The target is a DUF2624 domain-containing protein from the Terrabacteria group.

Target sequence: MNIYLISEYVNRLKKSDITYYAEKQGISLDKEEIELIYNYIKKDYKTIIYGNPKDILNEIKFKVKPLTYNKIENLYIKFKDKIDMFTQNIREG

Starting nanobody (VHH) binder, numbered sequentially along the chain: QVQLQESGGGLVQAGGSLRLSCAASGRTYSILILGWFRQAPGKEREFVAAIWVVNGSTNYADSVKGRFTISRDNAKNTVYLQMNSLKPEDTAVYYCAALALGFFLFAEVYWGQGTQVTVSS

Co-folded model of the target and the binder:
Amino acid sequence: MNIYLISEYVNRLKKSDITYYAEKQGISLDKEEIELIYNYIKKDYKTIIYGNPKDILNEIKFKVKPLTYNKIENLYIKFKDKIDMFTQNIREG
Amino acid sequence: QVQLQESGGGLVQAGGSLRLSCAASGRTYSILILGWFRQAPGKEREFVAAIWVVNGSTNYADSVKGRFTISRDNAKNTVYLQMNSLKPEDTAVYYCAALALGFFLFAEVYWGQGTQVTVSS
């Protein structure tokens, strides 16, 4: 398995996929927010998934509704907790 | 979904070696991390080793560093755990695990059924 398969997943991503999955999570996105999130995923998915997306999250914070940002931040926290299971950095809660 | 099947467990004398295999099937293109965990009787499941699919970066629990090696066959959707210098303390059921990405940051951990490793003194 290689990085090409993850790239292919991101390359196939459509804006309608973002709308669909956000609605499943109770996140109501306007058209500008959909465009923003789509562009960050297309441009920066490696940083978001494999790196430290702190600067990206800080940029998003000032470009989306506060409730939207809170839900995005919570999604990242849950994702990081699952990553941490595989790095021996288990968070105590 | 993702399915994982472990193999290669068994009985081995202290100081010996054993190689575990884990074959992944299903939506394997979504896997970000493959790893091994273990659970000894009466203890909580603990992390052993992991490998990132994208670049082959590895992590190990301190208790196995220098003795265990995780590796992957890129073509076969298979991850291996080479266990050397085995100790009775390594006796456990070993579980293969995969962190698989759904949409964006929605990820799930998938588990195999486990394979028993028993190290006799």

All structures and binding effects here are computed predictions, not experimental measurements.

## Round 1

Q: What does I33F do to the predicted strength of the complex?

A: Nothing notable, so the starting design remains the reference. In the binder's CDR1, I33 rests against target F86, and the larger phenylalanine also reaches target I83 and T87. Binder W52 loses its contact with I83, however, which may offset the gain.

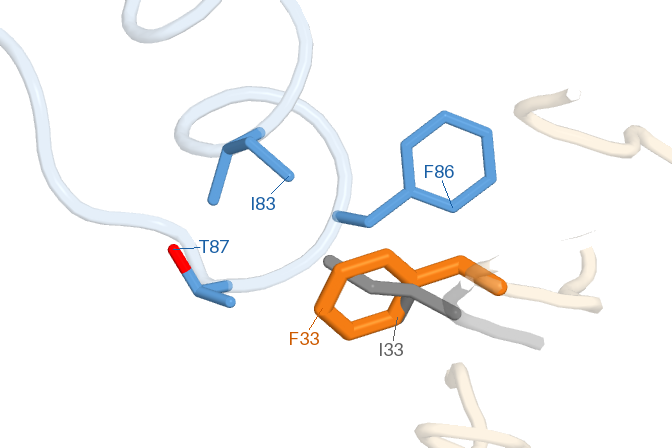
I33F, with the old side chain in gray, the new one in orange, and target I83, F86 and T87 in blue. Each close-up shows one of several predicted models, with close polar atoms joined by dashes; the discussion ignores those that don't recur across predictions.

## Round 2

Q: Would the F103M variant be a stronger or a weaker candidate for binding the target?

A: Neither; it is predicted to be equivalent and is not kept. The CDR3 ring lies against target I18 and Y21, whereas methionine makes a backbone hydrogen bond to target Y9. Binder F104 picks up Y21, perhaps covering for the missing ring.

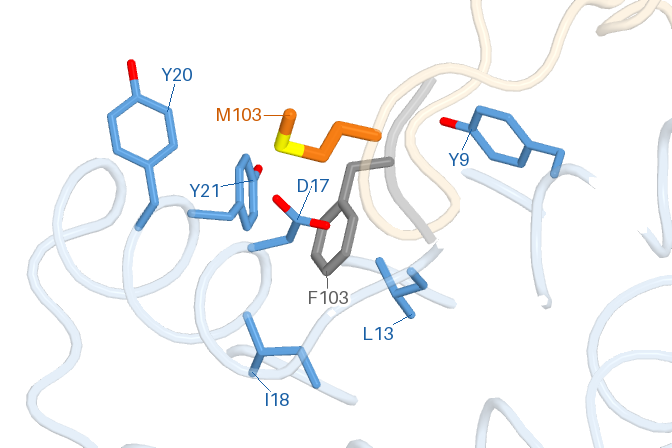
F103M among target Y9, L13, D17, I18, Y20 and Y21.

## Round 3

Q: Could you advise me whether A97W+G102F weakens or strengthens the binder's grip?

A: It greatly weakens the predicted grip, and the reference stands. In CDR3, G102F trades a backbone hydrogen bond to target Y9 for packing against target Y21. W97 meets target F86 as alanine did, but binder I33, A50 and L99 all lose that residue. Tryptophan may crowd the pocket around F86, though neither mutation is tested alone.

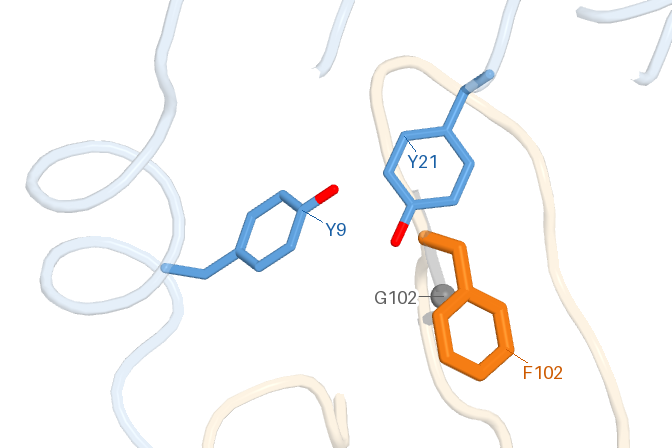
G102F with target Y9 and Y21.

## Round 4

Q: Before I put T28K+W52Y+A97W on the order sheet, does it hurt binding?

A: Yes, predicted binding suffers badly, and the set is dropped. In the reference, binder T28 has no steady partner, W52 lies against target Y50 and I83, and A97 meets target F86. The variant cannot be placed reliably, so its contacts are unknown. A97W is a suspect, having now appeared in two large losses.

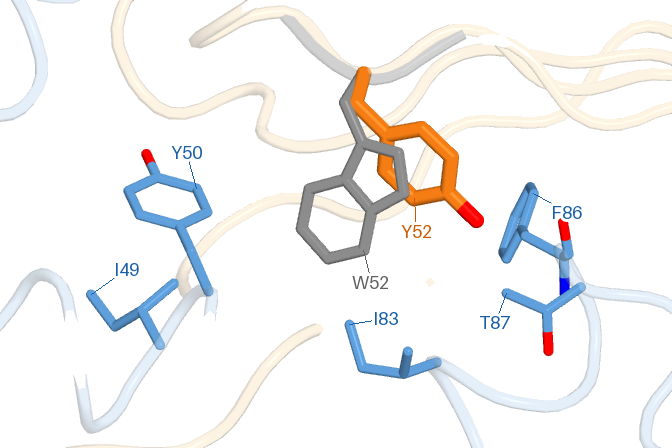
W52Y, with the variant laid onto the earlier design's pose, beside target I49, Y50, I83, F86 and T87.

## Round 5

Q: Imagine a binder that differs from the reference only by L105E. How would its affinity compare?

A: Its predicted affinity is roughly unchanged, and leucine stays. This CDR3 leucine nestles among target I48, L75, Y76 and F79, while glutamate instead forms a salt bridge with target K82. Binder F103 also shifts, leaving target I18 for Y20 and a backbone hydrogen bond to Y21. These new interactions may repay the lost hydrophobic packing.

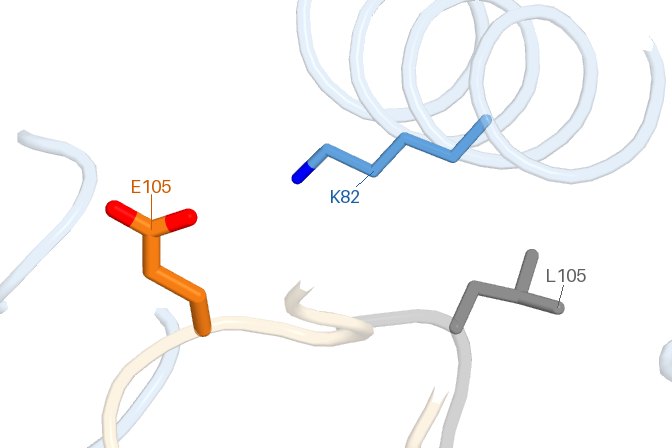
L105E and target K82, with the old binder laid onto the new pose.

## Round 6

Q: What does L32F+A107I do to the strength of the complex?

A: It is predicted to weaken it sharply, so neither mutation is kept. Binder L32 sits against target I49 and F79, while binder A107 touches F79 and hydrogen-bonds through its backbone to target K82. No trustworthy structure emerges for the variant. Two larger side chains may overfill the space around F79, but no contacts are available to confirm it.

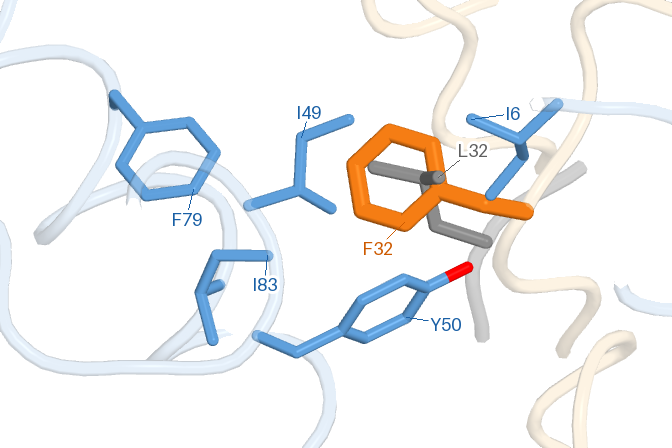
L32F with target I6, I49, Y50, F79 and I83.

## Round 7

Q: Would V53W+F103G make a stronger or a weaker candidate?

A: Neither, by prediction, and the reference is unchanged. In CDR2, V53 only grazes target M1 and N2, whereas tryptophan settles against target L5. Glycine at binder position 103 gives up the ring's packing against target I18 and Y21. Either that ring is dispensable here or the tryptophan compensates.

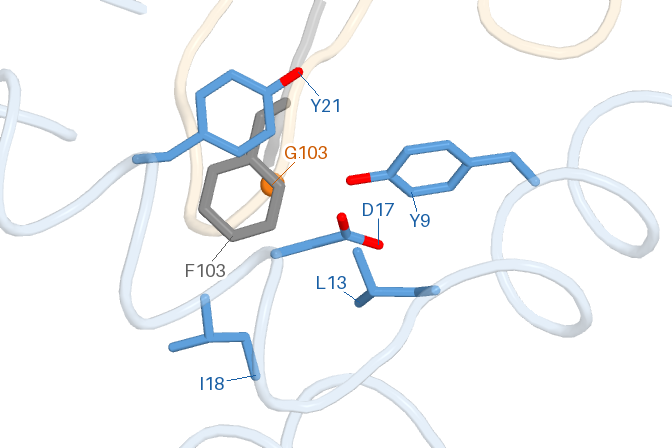
F103G beside target Y9, L13, D17, I18 and Y21.

## Round 8

Q: Does S30L weaken or strengthen the binder's grip on the target?

A: It strengthens the predicted grip, and this variant becomes the reference. The CDR1 serine has no lasting contact, but leucine reaches target Y9, and binder F104 gains target Y45 and I49. The benefit plausibly comes from covering an aromatic surface that a small polar side chain leaves unused.

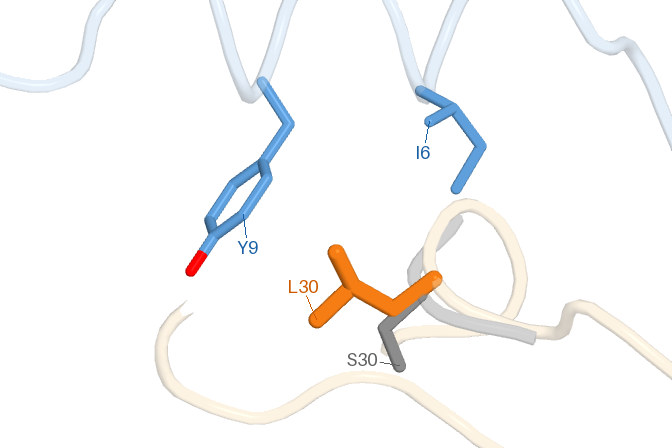
S30L with target I6 and Y9.

## Round 9

Q: Before I order S57K+F104I+F106D, tell me: does it hurt binding?

A: No, it is predicted to help, and all three mutations join the reference. In CDR3, F106 lies against target Q25 and L75, while aspartate both touches and hydrogen-bonds to target Y21. Binder I104 keeps target I41 and I49 but sheds Y45 and I48, and binder position 57 has no steady partner before or after.

A carboxylate suits a tyrosine hydroxyl, which may outweigh the losses, including binder G102's backbone bond to target Y9. Still, no single mutation can be credited.

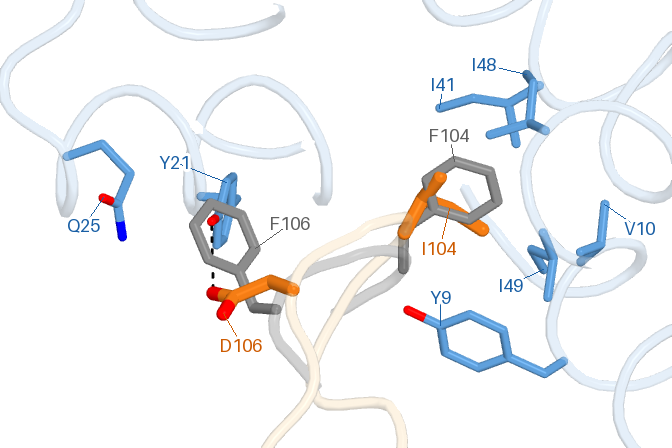
F104I and F106D among target Y9, Y21, Q25, I41, I48 and I49.

## Round 10

Q: Imagine the reference with only A50G+G102L added. How would its affinity compare?

A: Predicted affinity is higher, and both mutations are carried forward. In CDR2, A50 presses against target F86, which glycine merely brushes, and binder W52 gains target T87. Binder position 102 hardly reaches target Y9 as either residue. Removing a methyl group might let F86 sit more comfortably, but the contacts do not clearly explain the gain.

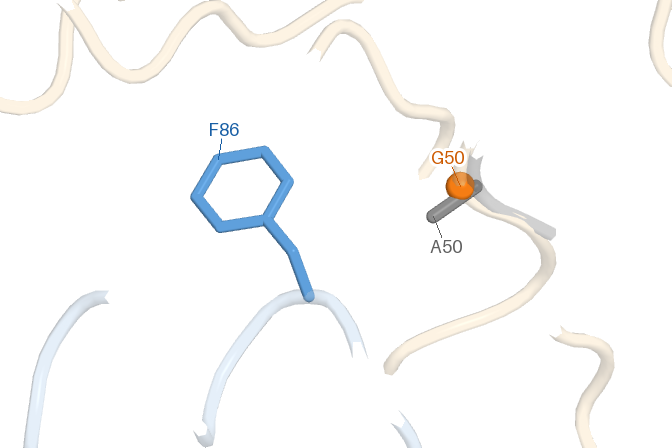
A50G beside target F86.

## Round 11

Q: What does G50L+N59W+L101V do to the strength of the complex?

A: It weakens the modelled complex greatly, and the reference holds. Binder L50 now packs against target F86 and T87, N59W trades T87 for target I90, and L101V firms up a faint contact with target Y9. Meanwhile binder I33, F37 and F47 lose target I83, M85 and F86, respectively. Added bulk in CDR2 may push this target helix away from the nanobody's framework.

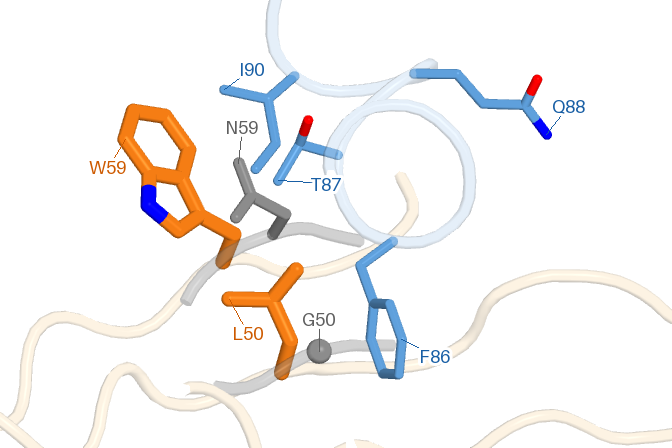
N59W and G50L with target F86, T87, Q88 and I90.

## Round 12

Q: Would Y29D+L102E+D106I be a stronger or a weaker candidate for binding?

A: It seems equivalent in the prediction and is not adopted. Binder position 29 keeps target L5, while E102 gains packing against target Y21 and a salt bridge to target K24. Binder I106 touches target Y21 and Q25 but lacks aspartate's hydrogen bond, and binder E108 loses its salt bridge to target K82. The polar gains and losses may roughly cancel.

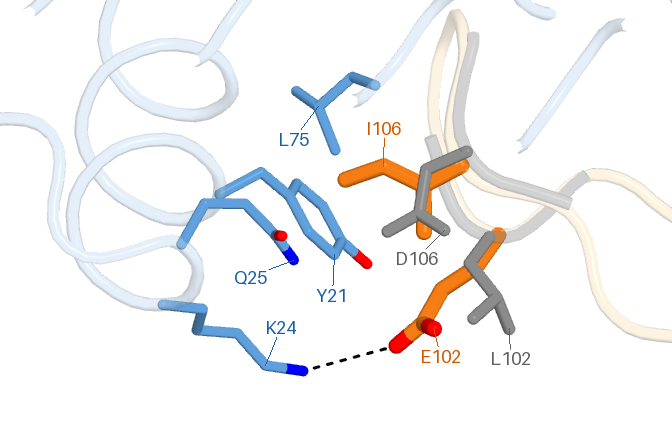
D106I and L102E with target Y21, K24, Q25 and L75.

## Round 13

Q: Could you tell me whether L99V+F103L weakens or strengthens the grip?

A: It weakens the computed grip and is set aside. Binder L99 spans target K82, I83 and F86, but the shorter valine reaches only F86. Binder F103 covers target D17, I18 and Y21, but leucine keeps only Y21. Since position 103 tolerates substitution in earlier rounds, L99V is the likelier cause, although the reference has changed since then.

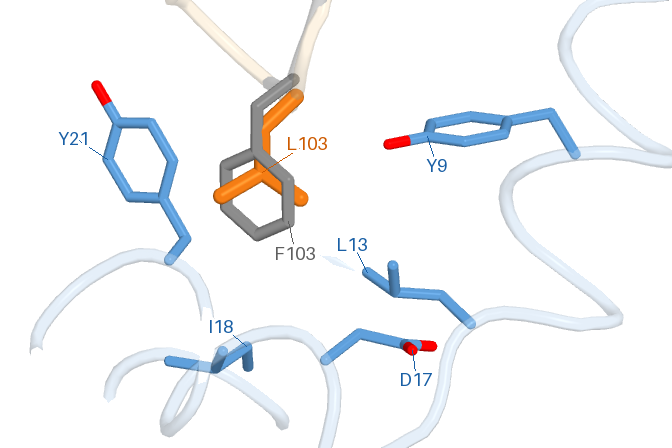
F103L among target Y9, L13, D17, I18 and Y21.

## Round 14

Q: Before G35S+G50L+A98V goes on the order sheet, does it hurt binding?

A: Yes, binding is expected to suffer, so the reference stays. All three original binder residues only skim target F86. S35 and L50 now press against it, L50 also meets target T87, and V98 stays marginal. Binder I33, F37 and W52 lose target I83, M85 and T87, respectively. As in round 11, filling the space around F86 appears to cost neighbouring contacts.

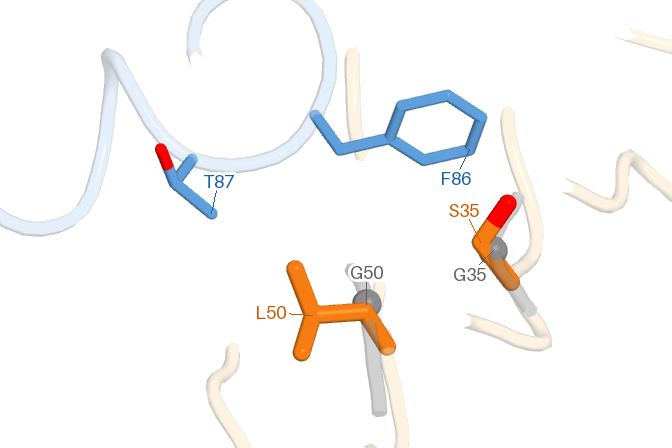
G50L and G35S beside target F86 and T87.

## Round 15

Q: Suppose a binder differs from the reference only by G35L+L99W+F103L. How would its affinity compare?

A: Its predicted affinity is far lower, and it is discarded. Binder L35 packs against target F86, which glycine only skims, and W99 adds target F79 to leucine's partners. Binder L103 again keeps only target Y21. Binder I33, F37 and F47 lose the same contacts as in round 11, suggesting crowding near F86, though the blame cannot be divided.

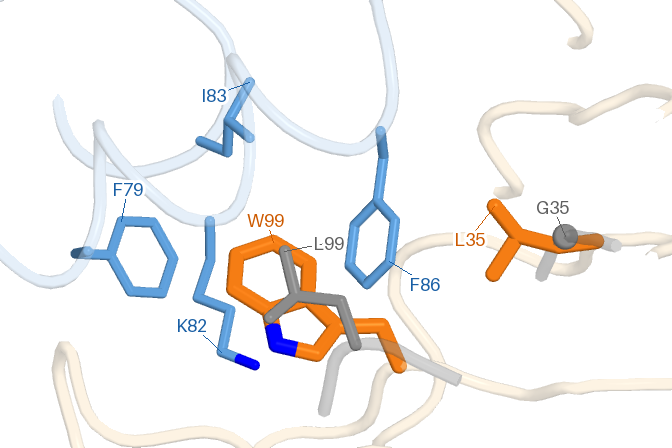
L99W and G35L with target F79, K82, I83 and F86.

## Round 16

Q: What does F103I+D106T do to the strength of the complex?

A: It is predicted to weaken it, and neither mutation is kept. Binder I103 retains target Y21 but loses D17 and I18. Binder T106 gives up the hydrogen bond to Y21 and only grazes target Q25, L75 and F79, while binder E108 loses its salt bridge to target K82. Round 12 tolerates similar polar losses, but here no new salt bridge appears, which may explain the difference.

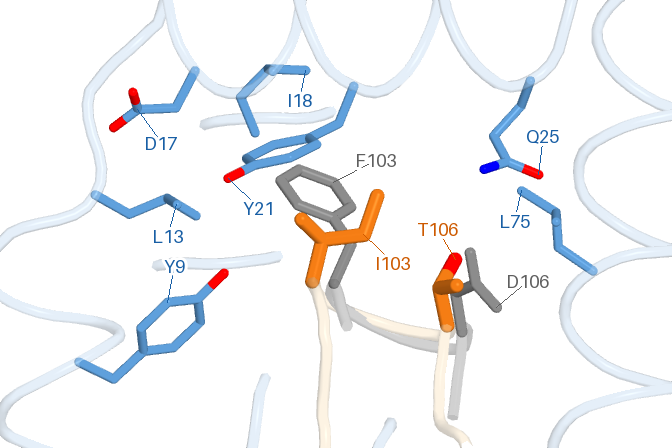
F103I and D106T among target D17, I18, Y21, Q25 and L75.

## What the predictions favor

The best design carries S30L+A50G+S57K+G102L+F104I+F106D. It is predicted to bind far better than the starting nanobody, and its interface is modelled with confidence.

Final sequence: QVQLQESGGGLVQAGGSLRLSCAASGRTYLILILGWFRQAPGKEREFVAGIWVVNGKTNYADSVKGRFTISRDNAKNTVYLQMNSLKPEDTAVYYCAALALLFILDAEVYWGQGTQVTVSS

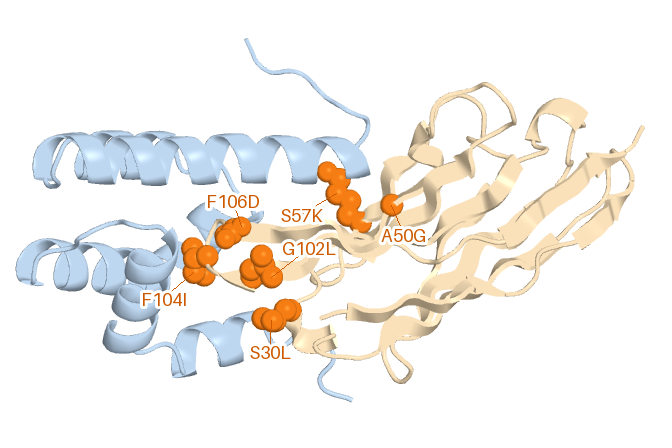
The whole final complex, with the target in pale blue, the binder in pale orange, and side chains that differ from the start as orange spheres.

The predictions favor a roomy hydrophobic pocket for target F86, lined by binder I33, F37, F47, A97, L99 and V109. Around it, binder W52 covers target Y50, I83 and T87, and binder W111 meets target M85. Leucine at binder position 30, against target Y9, is the only improvement traced to a single mutation.

In CDR3, the favored combination places nonpolar F103 and I104 against target I18 and I41, the hydrogen-bond acceptor D106 beside target Y21, and acidic E108 beside target K82. This loop has some latitude: in the starting design, position 103 accepts methionine and position 105 accepts glutamate.

Above all, the predictions favor keeping binder positions 35, 50 and 97 small and retaining leucine at 99. They also argue against enlarging 32 and 107 together. These cautions rest on combined mutations, but every variant that adds bulk at 35, 50 or 97, close to target F86, is predicted to bind worse.